# Shaping a nanobody against aminoglycoside N(6')-acetyltransferase type 1

The target, aminoglycoside N(6')-acetyltransferase type 1 from Bacillales: MKIRKANEQDCDELVRLMRQLWPDAPEAELIPEVRLGIRSGKMHYFIAETDEAVGFCQLSFRHDYVPGTTASPTAFLEGIYVVETARQQDVATRLVDAASAFARSKGCDELASDTEIENDGSQRFHERIGFREVERTVHYVKKLSRE

The starting nanobody: QVQLVESGGGLVQAGGSLRLSCAASGLDVSDYSMAWFRRAPGKEREFVAAIKWGNFKRYYADSVKGRFTISRDHAKNTVSLQMNSLRPEDTAVYYCAARSKSNRGYLKYEGAYDYWGQGTRVTVSA

Predicted complex (target, then binder):
Amino acid sequence: MKIRKANEQDCDELVRLMRQLWPDAPEAELIPEVRLGIRSGKMHYFIAETDEAVGFCQLSFRHDYVPGTTASPTAFLEGIYVVETARQQDVATRLVDAASAFARSKGCDELASDTEIENDGSQRFHERIGFREVERTVHYVKKLSRE
Amino acid sequence: QVQLVESGGGLVQAGGSLRLSCAASGLDVSDYSMAWFRRAPGKEREFVAAIKWGNFKRYYADSVKGRFTISRDHAKNTVSLQMNSLRPEDTAVYYCAARSKSNRGYLKYEGAYDYWGQGTRVTVSA
């Protein structure tokens, strides 16, 4: 199994995996968005492969505040997915290691991520691969009458 | 300068379909969380659907789930709302909204959105 940084030629393989993670996203929308993200340098993808792609992760650099981090820009893990038949902690860990090495090469000392408060599986996954929870947020709003 | 311009509203019979479009200028729809909200006569504006920046997951209000589909066309810099199986209670002015990727507000809360269109009216007759 090999981990490598994706380029524009990998777009079809990436989209195939993304549709398993986000089944409501049609292929026709994903392809141009992935291609543009890679071409523009705004999004960085890493692929785990054997005979075929079996996993990916998605890395960005965010310039605004990210909880629990100390510097800007912040490397941010936007998504990660490993196909069920290849699902092992090692595949996901190796993907994150590749993204981390790239982030370090760009001068970042921290990798951040987030997940929904009700997503226990994602929370356990992040802890297993070396993330530490720094914040939980519940948002309240009261609409005020005019005057 | 950011502009969001909705189109595709109109009069349709219950059970029918309608497709709304939101043309964006001054922003790239792939760099923002994009959403549709609606306001029925005499009611507060409510969430309909969104695509969150950073991933491709779609979010829907329970009242429209399975009937409405939000989509994004990167080449045309547009966001669309396909509305199927329309009901009279879907009658509203529909608004396109954009939220910066750095915004941490609740995705379904209108106050978390930075830019708004003028709206397009949808009327569903019995």

The site on the target spans helices (including M18, E29, L30 and E33), strands (Q58, S60, R62 and E78) and loops (W22, K42, D64 and D114), mixing nonpolar and charged surfaces. Residues are numbered sequentially along each chain, not by an antibody scheme. Every structure and binding outcome described here is computed rather than measured.

## What does S to T at position 30 do?

The design is predicted to bind more tightly, and the mutation is kept. In CDR1, serine only grazes the target's E33, whereas threonine, with its extra methyl group, rests against it. The binder's framework residue R72 also settles against that glutamate, suggesting a snugger fit along the helix.

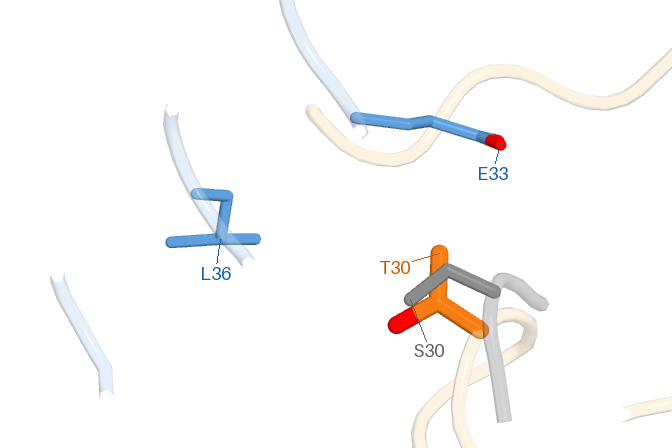
S to T at position 30 beside target E33 and L36, with the old side chain gray, the new one orange and target residues blue. Only one of the repeated predictions is pictured each time, with dashes for its possible hydrogen bonds; some don't hold up in repeat predictions, and the text doesn't count them.

## What follows from K to A at position 57, K to P at 101, N to Y at 103 and A to S at 112?

Predicted binding is tighter, and all four carry forward. In CDR3, Y103 lies against target P67 and D114, where asparagine had no lasting contact. The binder's P101 only skims the surface, and position 112 stays clear of it. In CDR2, A57 gives up lysine's packing against target W22 and its salt bridge to target E116. The tyrosine may outweigh these losses, but this step cannot assign credit.

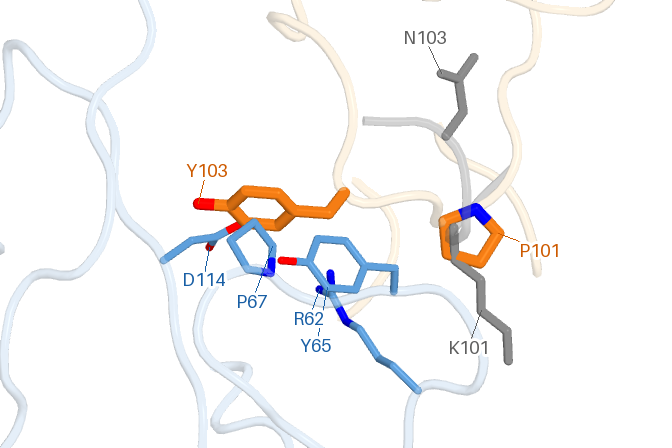
N to Y at position 103 and K to P at 101 near target R62, Y65, P67 and D114, with the old binder laid onto the new pose.

## How does F to Y at position 56 fare?

It is predicted to bind more weakly, so phenylalanine stays. This CDR2 ring sits in a largely nonpolar pocket formed by target M18, W22, L30, E33 and V34. Tyrosine gains a hydrogen bond to the target's Y45 but loses touch with its V34. Accommodating a hydroxyl here probably costs more than the bond repays.

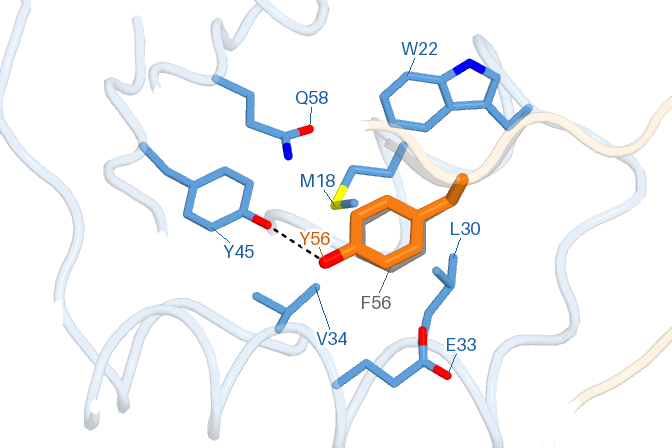
F to Y at position 56 among target M18, W22, L30, V34 and Y45.

## What happens with G to Y at position 54?

The model makes this design less likely to bind, and it is set aside. The CDR2 backbone keeps its hydrogen bond to target Q58, and the new ring meets target M43, R62 and E78. However, the binder's neighbouring W53 loses contact with target M43, so the adjacent large rings may compete for room.

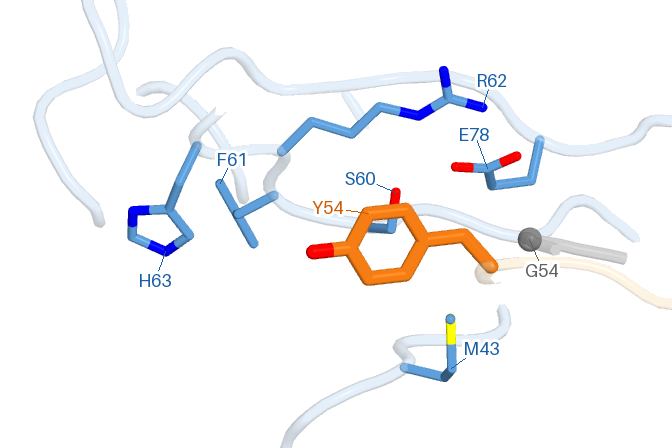
G to Y at position 54 near target M43, S60, R62 and E78.

## What about G to H at position 54, R to Y at 58 and Y to F at 103?

Binding becomes far less likely, by the model, and none is kept. The nanobody cannot be placed reliably, so its new contacts are unknown. In the best design so far, R58 of CDR2 forms a salt bridge with target E29, which tyrosine cannot do, but any of the three mutations could be responsible.

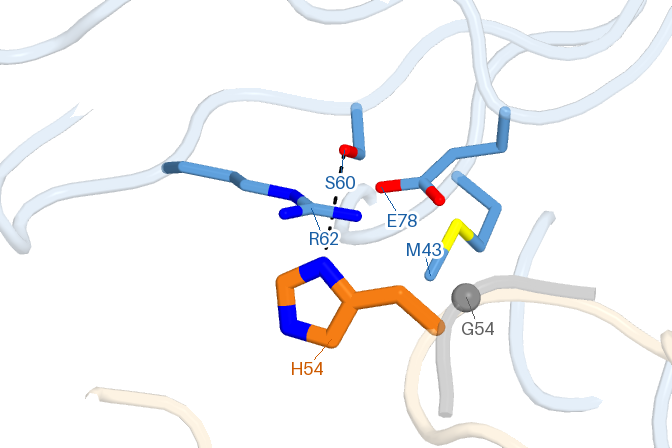
G to H at position 54 near target M43, S60, R62 and E78.

## What does W to Y at position 53 change?

Predicted binding is about the same, and the best design so far stands. Tryptophan presses against target M43 and R62, while the smaller tyrosine only brushes them. This suggests that close packing by this CDR2 ring brings little net benefit.

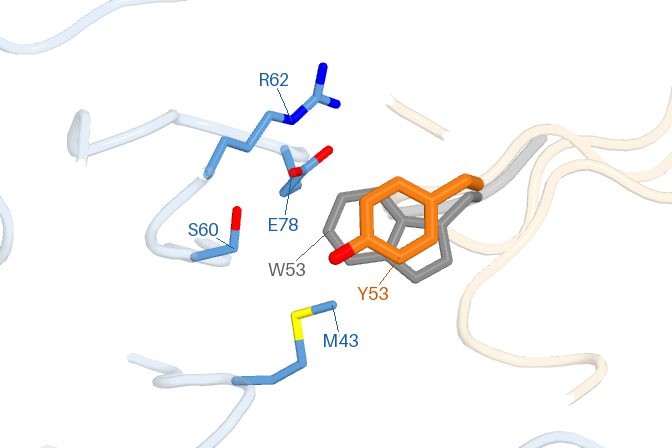
W to Y at position 53 beside target M43, S60, R62 and E78.

## How do K to Q at position 52, G to K at 54 and R to K at 58 play out?

By the model, this CDR2 variant is far less likely to bind, and it is dropped. No dependable arrangement of the complex emerges to explain why. Glutamine cannot preserve the salt bridge from binder K52 to target D114, though that is only one possible cause.

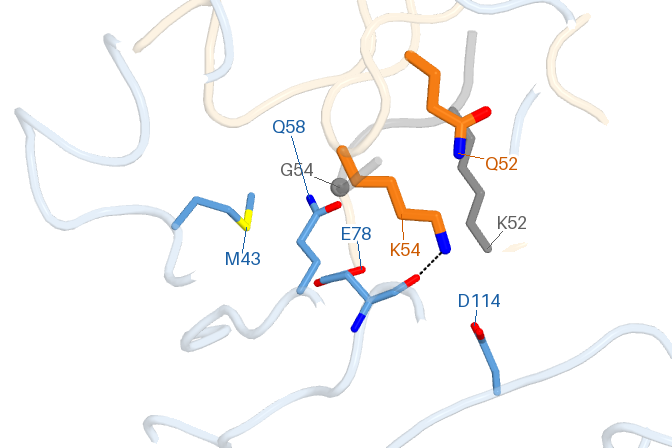
G to K at position 54 and K to Q at 52 with target M43, Q58, E78 and D114.

## What comes of T to Y at position 30, K to R at 52 and R to H at 58?

The design is predicted to bind far more weakly and is discarded. The binder's Y30 still lies against target E33. Arginine at 52 keeps the salt bridge to target D114 but brings positive charge close to target R62, while histidine at 58 trades the salt bridge with target E29 for a hydrogen bond. Repulsion and lost charge pairing may both contribute.

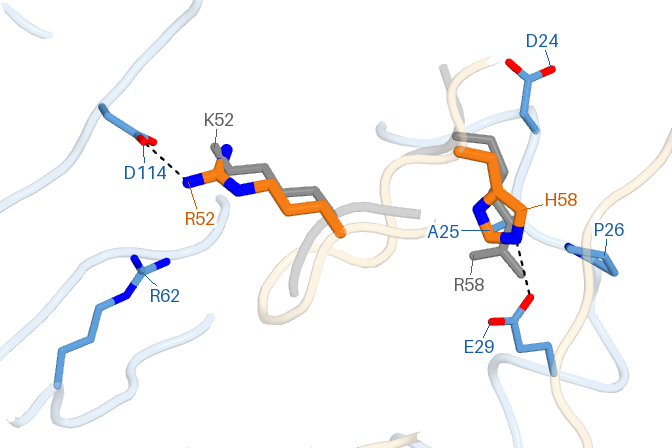
R to H at position 58 and K to R at 52 with target D24, E29, R62 and D114.

## What happens with W to G at position 53, G to Y at 54 and L to Y at 107?

This combination is predicted to bind more tightly and becomes the best design so far. Glycine gives up tryptophan's packing, while the binder's Y54 lies against target S60, R62 and E78 and keeps the backbone bond to target Q58. In CDR3, Y107 makes only faint contact with target E116. Elsewhere, binder D28, N55 and Y59 gain polar contacts with target K42, E78 and E116, respectively.

Tyrosine at 54 was unfavourable beside tryptophan, so glycine at 53 plausibly gives it room or backbone freedom. A contribution from position 107 cannot be excluded.

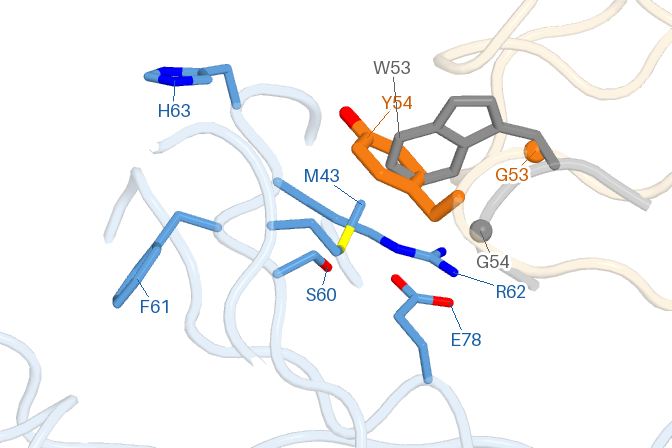
G to Y at position 54 and W to G at 53 near target M43, S60, R62 and E78.

## What is the effect of R to S at position 104?

Modelled binding tightens, and serine is kept. The CDR3 arginine lay against target P67 and formed a salt bridge with target E135, whereas serine merely skims target T137 and H139. The contacts do not explain the gain, but they show that a salt bridge need not be worth keeping.

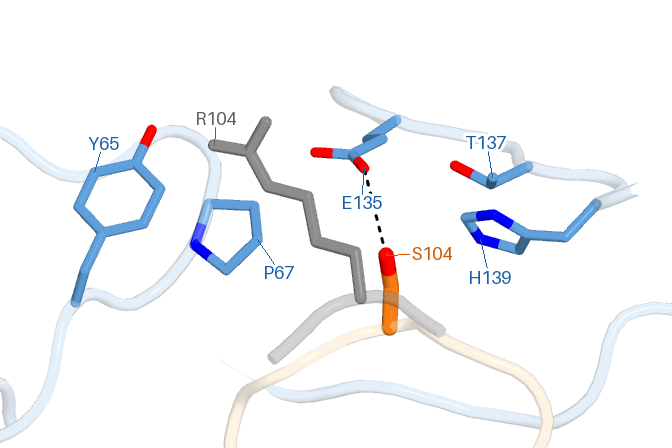
R to S at position 104 near target P67, E135, T137 and H139.

## How does Y to N at position 54 fare?

It is predicted to bind more weakly, so tyrosine remains. Asparagine retains the backbone bond to target Q58, touches target M43 and hydrogen-bonds to target E78, but gives up the packing against target S60 and R62. A broad ring appears to suit this strand surface better than a small amide.

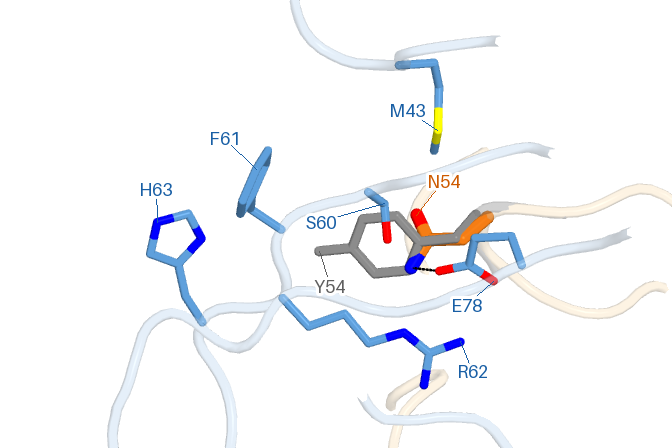
Y to N at position 54 near target M43, S60, R62 and E78.

## What does Y to G at position 54 do?

Predicted binding is far weaker, and tyrosine again stays. The backbone bond to target Q58 survives, but the ring's packing disappears, and the binder's N55 shifts its hydrogen bond to the backbone of target E78. With glycine at both 53 and 54, the loop probably covers too little surface and may be too flexible.

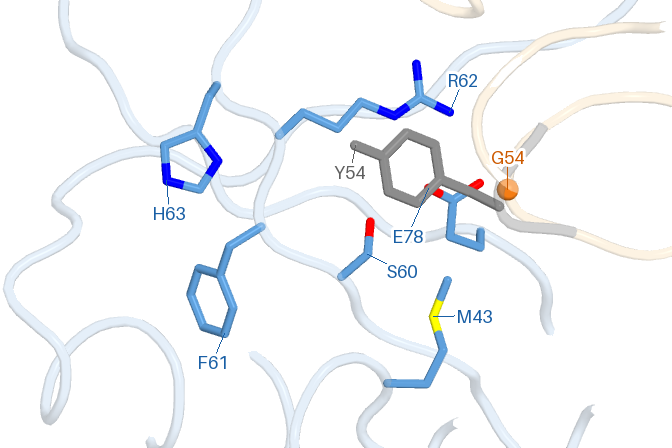
Y to G at position 54 near target M43, S60, R62 and E78.

## What about N to F at position 55?

The design is far less likely to bind, by the model, and is not kept. This CDR2 asparagine nestles against target W22 and hydrogen-bonds to target E78. Phenylalanine instead lies against target Q58, E78 and G79 without that bond, and the binder's K52 ends up near the like-charged target R62. The position seems to need a compact polar group.

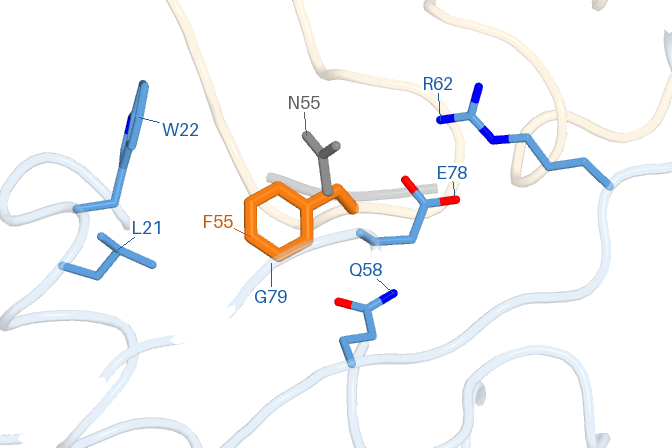
N to F at position 55 among target W22, Q58, R62, E78 and G79.

## What follows from G to W at position 53, Y to G at 54, P to R at 101 and Y to S at 103?

This design is predicted to bind far more weakly, and all four are dropped. The restored tryptophan meets target R62, but the packing at position 54 is gone. In CDR3, arginine loosens proline's contact with target D64, and serine loses tyrosine's light touch there. Removing the ring at 54 is a likely contributor, given its effect alone.

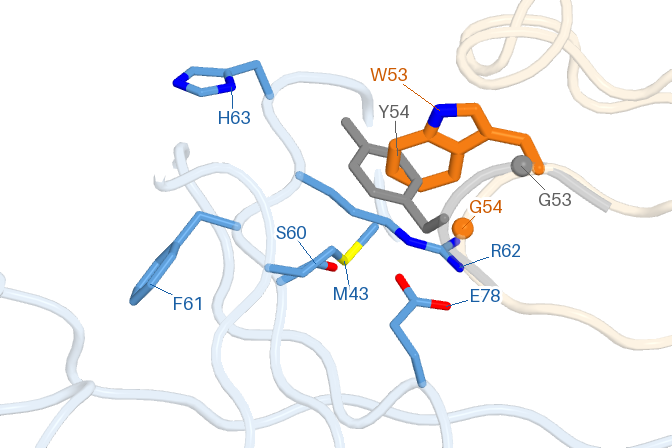
Y to G at position 54 and G to W at 53 near target M43, S60, R62 and E78.

## What does D to I at position 31 change?

Computed binding is weaker, so aspartate stays. Isoleucine cannot replace this CDR1 residue's salt bridge to target K42 and finds no lasting partner. The binder's D28 and T30 also lose their bonds to that lysine, suggesting that these residues hold it cooperatively.

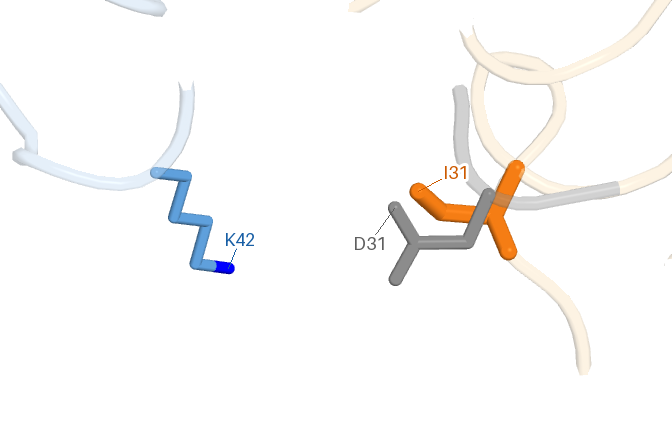
D to I at position 31 beside target K42.

## What is the effect of F to G at position 56?

The design is predicted to bind far more weakly, and phenylalanine is retained. Glycine loses all steady contact with the pocket around target M18, W22 and L30. The binder's Y54 also loses its backbone bond to target Q58, so the phenylalanine probably anchors the surrounding loop.

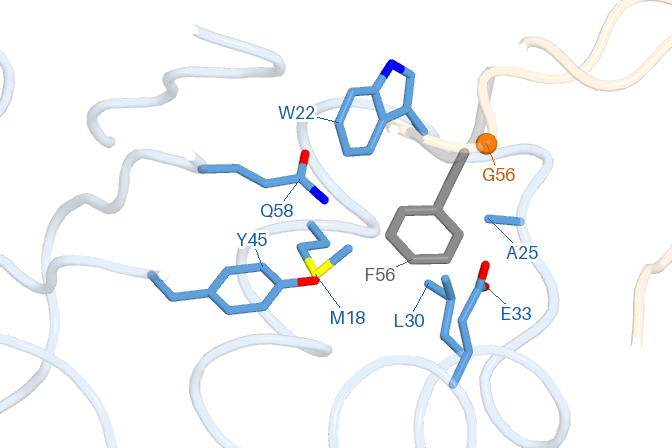
F to G at position 56 among target M18, W22, L30, E33 and Q58.

## Which design comes out best?

The best is the one reached with R to S at position 104, and it is predicted to bind far more tightly than the start. Its new residues are T30, G53, Y54, A57, P101, Y103, S104, Y107 and S112.

Its sequence: QVQLVESGGGLVQAGGSLRLSCAASGLDVTDYSMAWFRRAPGKEREFVAAIKGYNFARYYADSVKGRFTISRDHAKNTVSLQMNSLRPEDTAVYYCAARSPSYSGYYKYEGSYDYWGQGTRVTVSA

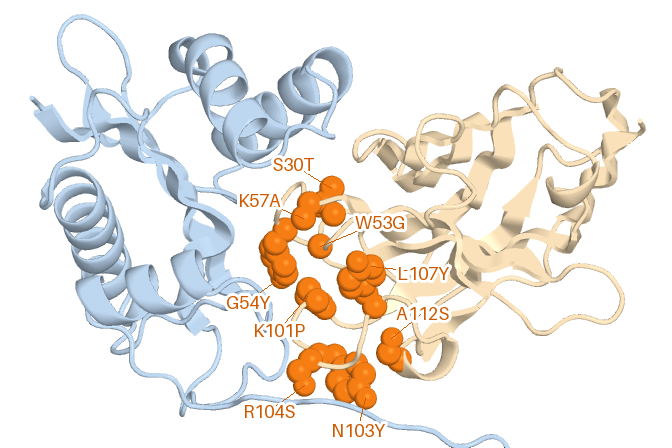
The whole final complex, with the target pale blue, the binder pale orange and side chains that differ from the start as orange spheres.

## What does this target want from a binder?

The predictions favour an interface centred on the binder's CDR2: phenylalanine at 56 in the nonpolar pocket, a small hydrogen-bonding side chain at 55, and tyrosine at 54 with glycine beside it at 53. Lysine at 52 and arginine at 58 pair with target D114 and E29, although neither is tested alone.

Around this core, they favour an acidic residue at binder position 31, joining D28 and T30 around the target's K42. In CDR3, positions 100 to 102 hold target D64, and serine is preferred to arginine at 104. Framework residues S71, R72 and H74 add contacts along the target's helix.

They disfavour emptying the pocket or adding a hydroxyl at 56, placing phenylalanine at 55, and removing the charge at 31. Positions 53 and 54 are best chosen together, since neither tryptophan beside tyrosine nor a pair of glycines fares well. Bringing positive charge close to target R62 may also be worth avoiding.